Scientist: The target is the BolA protein from Chytridiomycetes: MPGPMYSRIEEKLRTALQPTTLEIVDDSAKHKGHAAMRGVTGGETHFRVTAVSPKFEGKPAVQRHKLVYEILDQELKNGLHALSITAKTPAEYQKLQGS

The starting nanobody, numbered sequentially along its chain, is: QVQLVESGGGSVQAGGSLRLSCAASGNISSFRLVGWFRQAPGKEREGVAALVTDSGSPYYADSVKGRFTVSLDNAKNTVYLQMNSLKPEDTALYYCAATKYLLFQFMFQPGAYDYWGQGTQVTVSA

Modelled complex:
Amino acid sequence: MPGPMYSRIEEKLRTALQPTTLEIVDDSAKHKGHAAMRGVTGGETHFRVTAVSPKFEGKPAVQRHKLVYEILDQELKNGLHALSITAKTPAEYQKLQGS
Amino acid sequence: QVQLVESGGGSVQAGGSLRLSCAASGNISSFRLVGWFRQAPGKEREGVAALVTDSGSPYYADSVKGRFTVSLDNAKNTVYLQMNSLKPEDTALYYCAATKYLLFQFMFQPGAYDYWGQGTQVTVSA
């Protein structure tokens, strides 16, 4: 079962971006030492997100990343420590799948 | 509402030094990145230095590395840019900027920053 932060991230990104592809990976286990040093116990703190959305059309990379951060602003204030983002248009994503 | 105010600009001869200050009206540590940008007449605004606020880690454009030093004084809620060995090519309007997101790979891009000062002029004569 995905945890509450994973579920929040998924819900907010689907609502705001209507993505054609959305992958969310909880990377928190790779950063256990950081959480323990900060007094955090076993939380969902580090995520990798791949979002493919037509909402990214016409936006340079910095604007796409900024949009994802803005969508998740409350989560970034409330336990989401780190977010690694891949943000592509459907056309860009189709090129990765072509041969 | 956060305001950023730059000061310390002025005129100096080549080889001289100036220290710029960027004072924040709100808590500067609420931002994840603070950057210094400059814009010469007829040119695009370019990033010259940036600071990750929680670690104090500084980053520099190649054109200023070894000459400029960025630092944070949390007690005074102020970021500084120490500029040494100034050259006429450093002449520009200098801006302080801040963002609450750790947009690390975009730290020298103006688009990463939401809060901007009005700028302070630095003029370096030959």

Colleague: All structures and outcomes here are computed predictions, untested by experiment.

Scientist: What would you expect Y101->W + Y113->H, in the binder's CDR3 loop, to do to binding?

Colleague: Probably weaken it. The binder's Y101 rests against the target's Y69, E70 and L76 and hydrogen-bonds to D73. Tryptophan touches all four but loses that bond, which may be the cost. Position 113 only grazes the target's K66 either way.

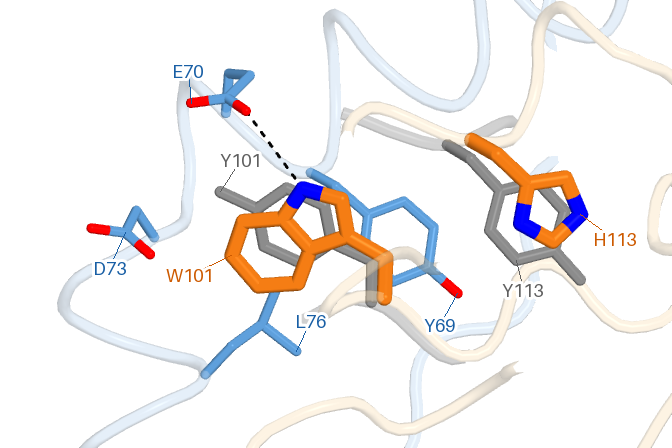
Y101->W + Y113->H beside target Y69, E70, D73 and L76, with old side chains gray, new ones orange and target residues blue. Only one of the repeated predictions is pictured each time, with dashes for its possible hydrogen bonds; some don't hold up in repeat predictions, and the text doesn't count them.

Scientist: Up, down or flat: how does K100->P + L102->Y, also in CDR3, affect predicted binding?

Colleague: Down. Position 102 goes from brushing the target's Y69 to making a backbone hydrogen bond with it, and neither residue at 100 holds a steady contact. The contacts don't explain the loss.

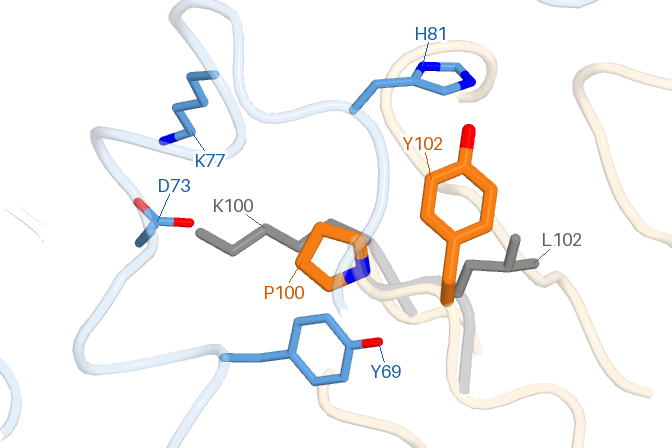
K100->P + L102->Y with target Y69, D73, K77 and H81.

Scientist: Is S55->G in CDR2 + A112->F in CDR3 predicted to impair binding?

Colleague: Yes, severely, and the binder can no longer be placed reliably. S55 has no lasting contact, while A112 skims the target's V62 and K66. A large ring may not fit there, though the glycine could also matter.

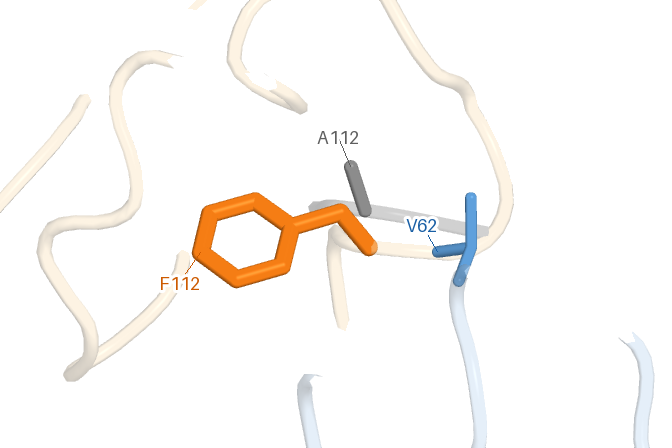
A112->F with target V62.

Scientist: Is the Y101->F + G111->Y variant predicted to improve on the running best?

Colleague: No, it is a big step backward, with an uncertain binding position. Phenylalanine lacks the hydroxyl to bond with the target's D73. Tyrosine adds bulk at CDR3 position 111, whose backbone hydrogen-bonds to the target's K66. Either could be responsible.

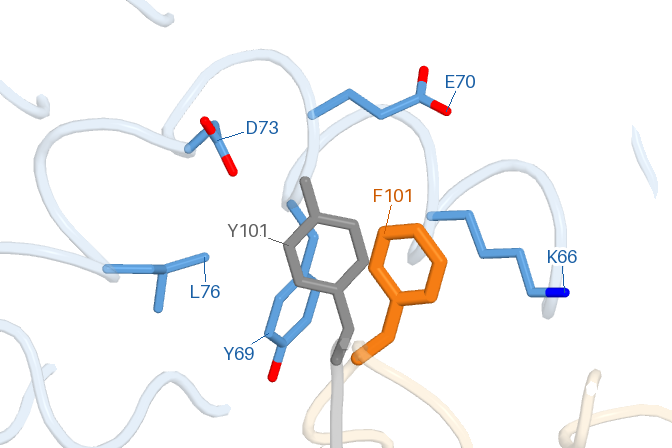
Y101->F with target K66, Y69, E70, D73 and L76.

Scientist: What should G111->K + A112->L do to binding strength?

Colleague: It is predicted to fall. Both new side chains lean on the target's V62, and both positions make backbone hydrogen bonds to K66. But the binder's Y101 now touches K66 and bonds to E70 instead of D73. The added bulk may nudge the loop out of place.

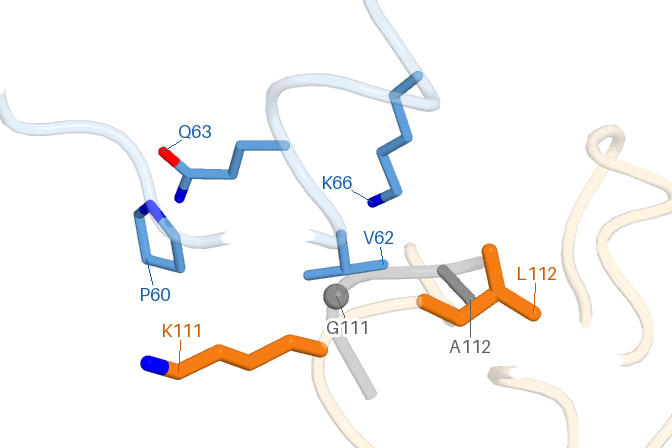
G111->K + A112->L with target P60, V62, Q63 and K66.

Scientist: Does predicted binding go up, go down or stay flat with Y101->K + D114->Q?

Colleague: Far down, with no dependable docking. The binder's D114, in CDR3, forms a salt bridge with the target's K66, which neutral glutamine cannot do. Lysine might suit the acidic E70 and D73, but it gives up the ring lying against Y69 and L76.

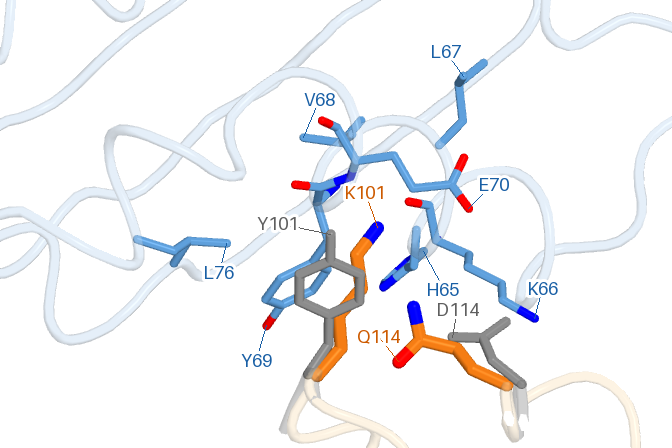
Y101->K + D114->Q laid onto the earlier design's pose, with target H65, K66, L67, V68, Y69, E70 and L76.

Scientist: Would Y101->L + G111->A be expected to impair binding?

Colleague: Yes, badly, leaving the pose unresolved. Leucine is hydrophobic but cannot hydrogen-bond to the target's D73, and alanine adds a methyl where the loop meets K66. This variant cannot separate their effects.

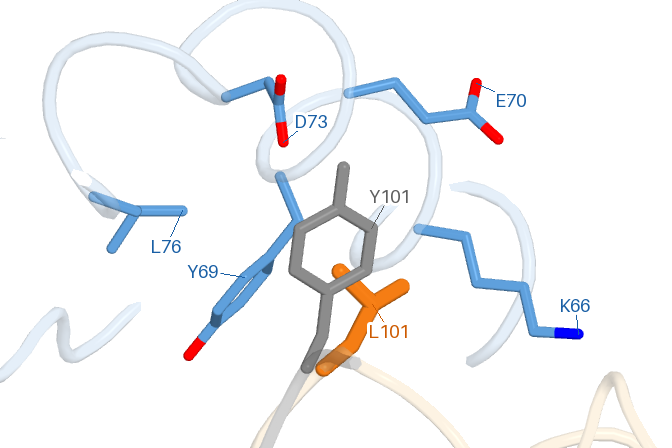
Y101->L with target K66, Y69, E70, D73 and L76.

Scientist: Does Y101->E + A112->K beat the running best in the predictions?

Colleague: No, it falls far behind, and its placement is unreliable. Glutamate would put a negative charge near the target's E70 and D73, and lysine a positive one near K66. Repulsion is plausible at both sites.

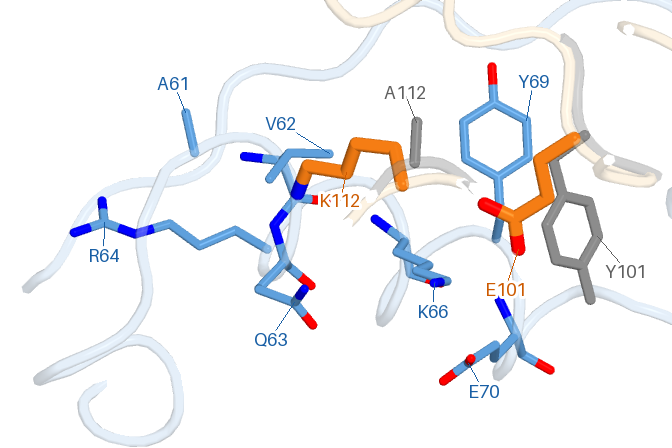
Y101->E + A112->K laid onto the earlier design's pose, with target A61, V62, Q63, R64, K66, Y69 and E70.

Scientist: What do you expect from V52->S in CDR2 + F106->G in CDR3?

Colleague: Much weaker predicted binding, without a clear pose. The binder's F106 covers the target's A61, V62 and H65, and glycine would leave that patch bare. V52 has no regular target contact, but may support the loops.

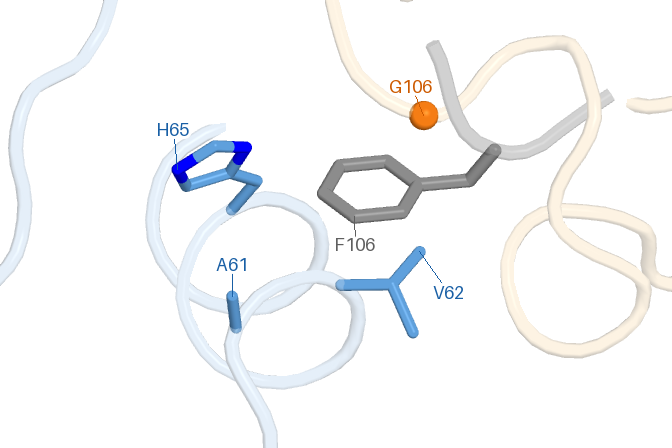
F106->G with target A61, V62 and H65.

Scientist: Which way does A112->Q + D114->Q move predicted binding, if at all?

Colleague: Sharply down, and no trustworthy complex emerges. Again the charge that pairs with the target's K66 is gone, while position 112 grows beside V62. Losing the salt bridge is a plausible cause.

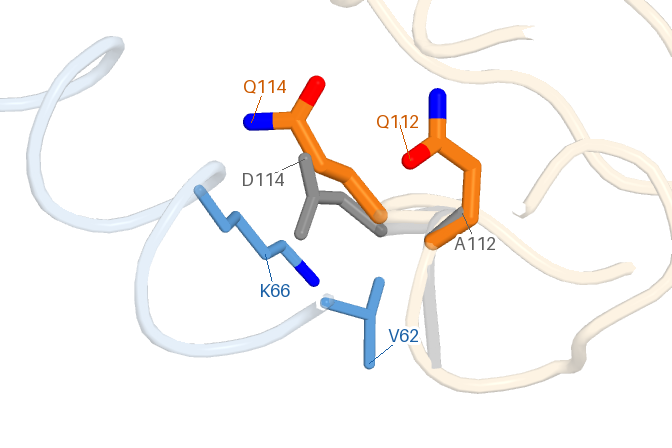
A112->Q + D114->Q laid onto the earlier design's pose, with target V62 and K66.

Scientist: Does G111->R + Y113->F harm modelled binding?

Colleague: Yes, greatly, and the docking becomes doubtful. Arginine brings length and positive charge near the target's K66, though the variant with lysine there kept its pose. Y113 hardly meets the target, so its hydroxyl might matter within the binder.

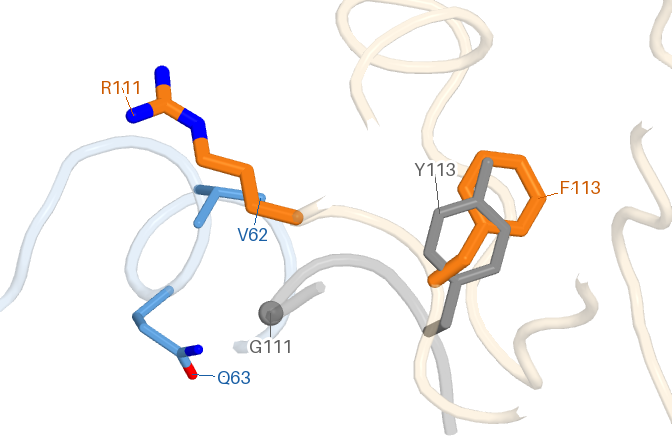
G111->R + Y113->F with target V62 and Q63.

Scientist: Is Y101->R + Y113->F a predicted improvement on the running best?

Colleague: No, a large setback, with no credible placement. Arginine could pair with the target's D73 but may match Y69 and L76 less well than tyrosine does. Y113->F is shared with the previous variant, so it remains a suspect too.

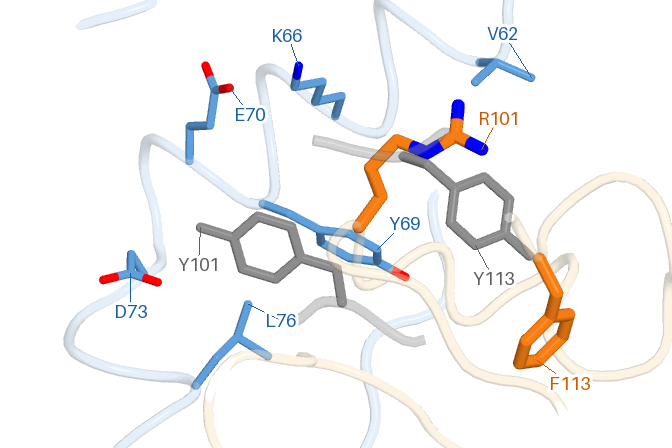
Y101->R + Y113->F with target V62, K66, Y69, E70, D73 and L76.

Scientist: How would you expect Y101->F + F106->L to affect binding?

Colleague: It probably weakens it greatly, and the pose is uncertain. Both stay hydrophobic, but one gives up the hydroxyl for the target's D73 and the other the ring over A61, V62 and H65. Hydrophobicity alone seems insufficient.

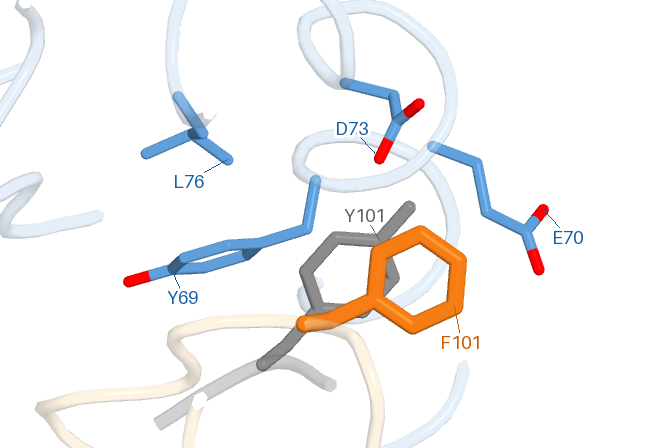
Y101->F with target Y69, E70, D73 and L76.

Scientist: Up, down or flat in the prediction for Y101->G + F106->Y?

Colleague: Steeply down, with the binder's position unsettled. Glycine removes the whole side chain that meets the target's Y69, E70, D73 and L76. That could suffice, so we learn little about an extra hydroxyl at 106.

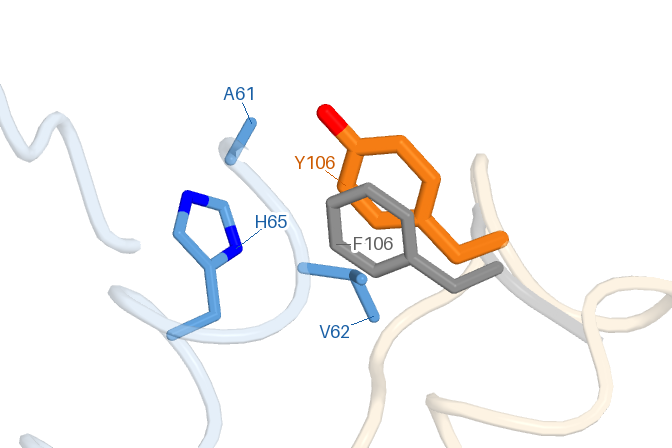
F106->Y with target A61, V62 and H65.

Scientist: Is binding predicted to suffer with G111->P + D114->R?

Colleague: Yes, heavily, and no convincing pose remains. Arginine replaces an attraction to the target's K66 with a like charge, and proline restricts the backbone that bonds to the same lysine.

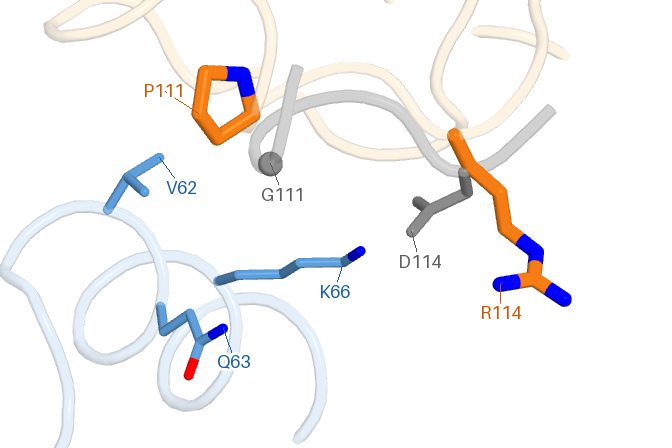
G111->P + D114->R with target V62, Q63 and K66.

Scientist: Is L102->D + Q105->E, both in CDR3, predicted to outdo the running best?

Colleague: Yes, and it becomes the running best. D102 gains a backbone hydrogen bond to the target's Y69, while position 105 still only brushes H65. The variant with tyrosine at 102 made that bond too and fared worse, so the bond alone is no explanation. Added negative charge may suit this lysine-bearing surface, but neither substitution is isolated.

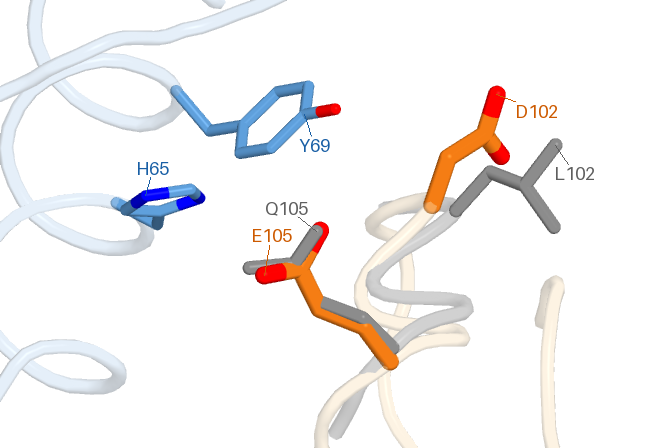
L102->D + Q105->E with target H65 and Y69.

Scientist: On that new background, what would Y101->F + D114->N do to binding?

Colleague: Probably weaken it a great deal. F101 still rests on the target's Y69 and E70 but loses L76 and the bond to D73. N114 escapes the aspartate's unfavorable closeness to E70, yet trades the K66 salt bridge for a glancing touch. The binder's D102 now leans on Y69, which apparently cannot make up for these losses.

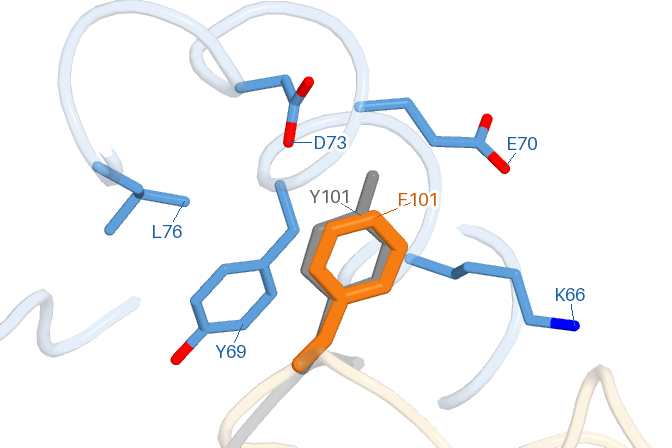
Y101->F with target K66, Y69, E70, D73 and L76.

Scientist: And F104->L + G111->A, both in CDR3: is predicted binding up, down or flat?

Colleague: Up, and both substitutions carry forward. A111 keeps the backbone bond to the target's K66 and adds contact with V62, plausibly through its small methyl. The binder's D114 also no longer sits close to the target's E70. Position 104 has no stable contact either way, though it could shape the loop. This suggests leucine at 101 was the larger problem in the earlier G111->A variant.

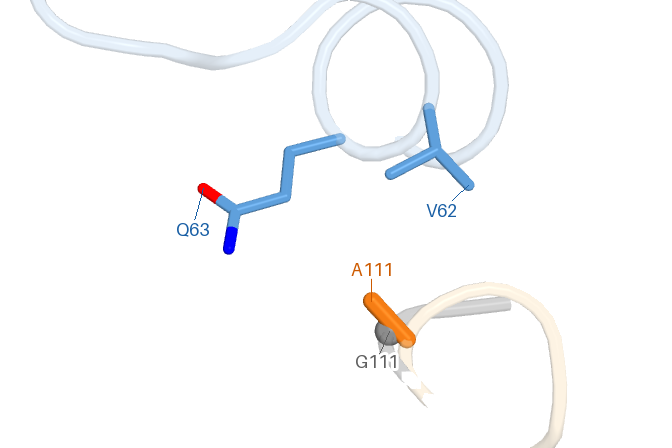
G111->A with target V62 and Q63.

Scientist: Does L103->I + Y113->E, again in CDR3, impair predicted binding?

Colleague: Yes, severely, with no reliable placement. The binder's L103 nestles against the target's K66 and Y69, and isoleucine's branch near the backbone may fit poorly. Glutamate also removes the ring at 113, which only grazes K66 but may brace the loop.

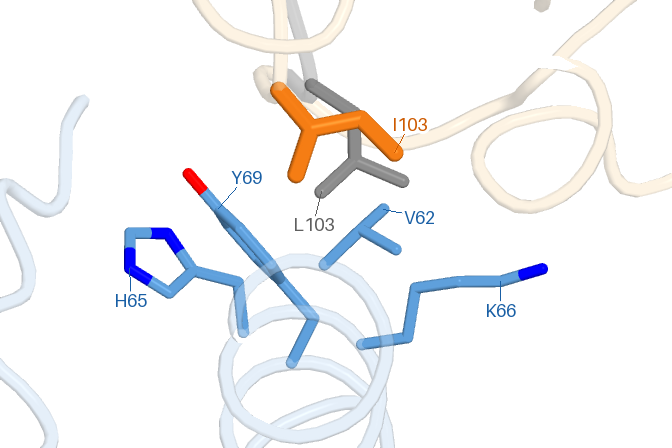
L103->I with target V62, H65, K66 and Y69.

Scientist: Which design comes out best overall?

Colleague: The one carrying L102->D + F104->L + Q105->E + G111->A. It is predicted to be far better than the start, with moderate confidence in its interface: QVQLVESGGGSVQAGGSLRLSCAASGNISSFRLVGWFRQAPGKEREGVAALVTDSGSPYYADSVKGRFTVSLDNAKNTVYLQMNSLKPEDTALYYCAATKYDLLEFMFQPAAYDYWGQGTQVTVSA

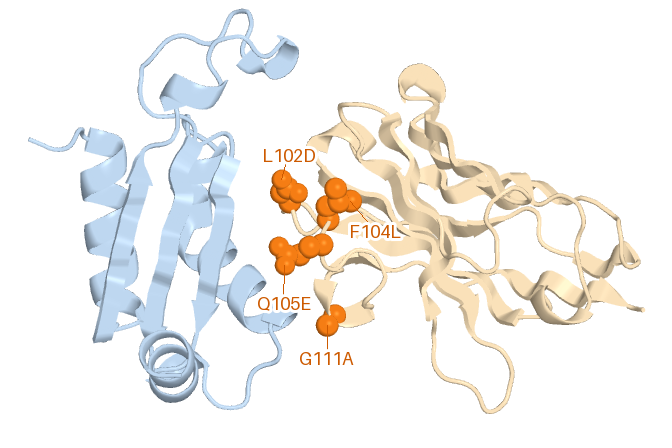
The whole final complex, with the target pale blue, the binder pale orange and side chains that differ from the start as orange spheres.

Scientist: So what does this target want from a binder?

Colleague: The predictions favor a CDR3 lying along the target's helical surface from A61 to K77. They favor tyrosine at binder position 101, its ring against Y69, E70 and L76 and its hydroxyl bonded to D73. Leucine at 103 fits K66 and Y69, and phenylalanine at 106 covers A61, V62 and H65. The target's K66 takes a salt bridge from D114 and a backbone bond from position 111, where a small alanine also reaches V62.

The best design also has acidic residues at 102 and 105, with D102's backbone bonded to Y69. Its K100 forms a salt bridge with the target's D73, though close to the like-charged K77.

The predictions disfavor replacing Y101, removing the charge at 114, adding bulk at 111 or 112, and altering L103, F106 or Y113. All substitutions came in pairs, so these preferences are inferences, best supported at 101 and 114.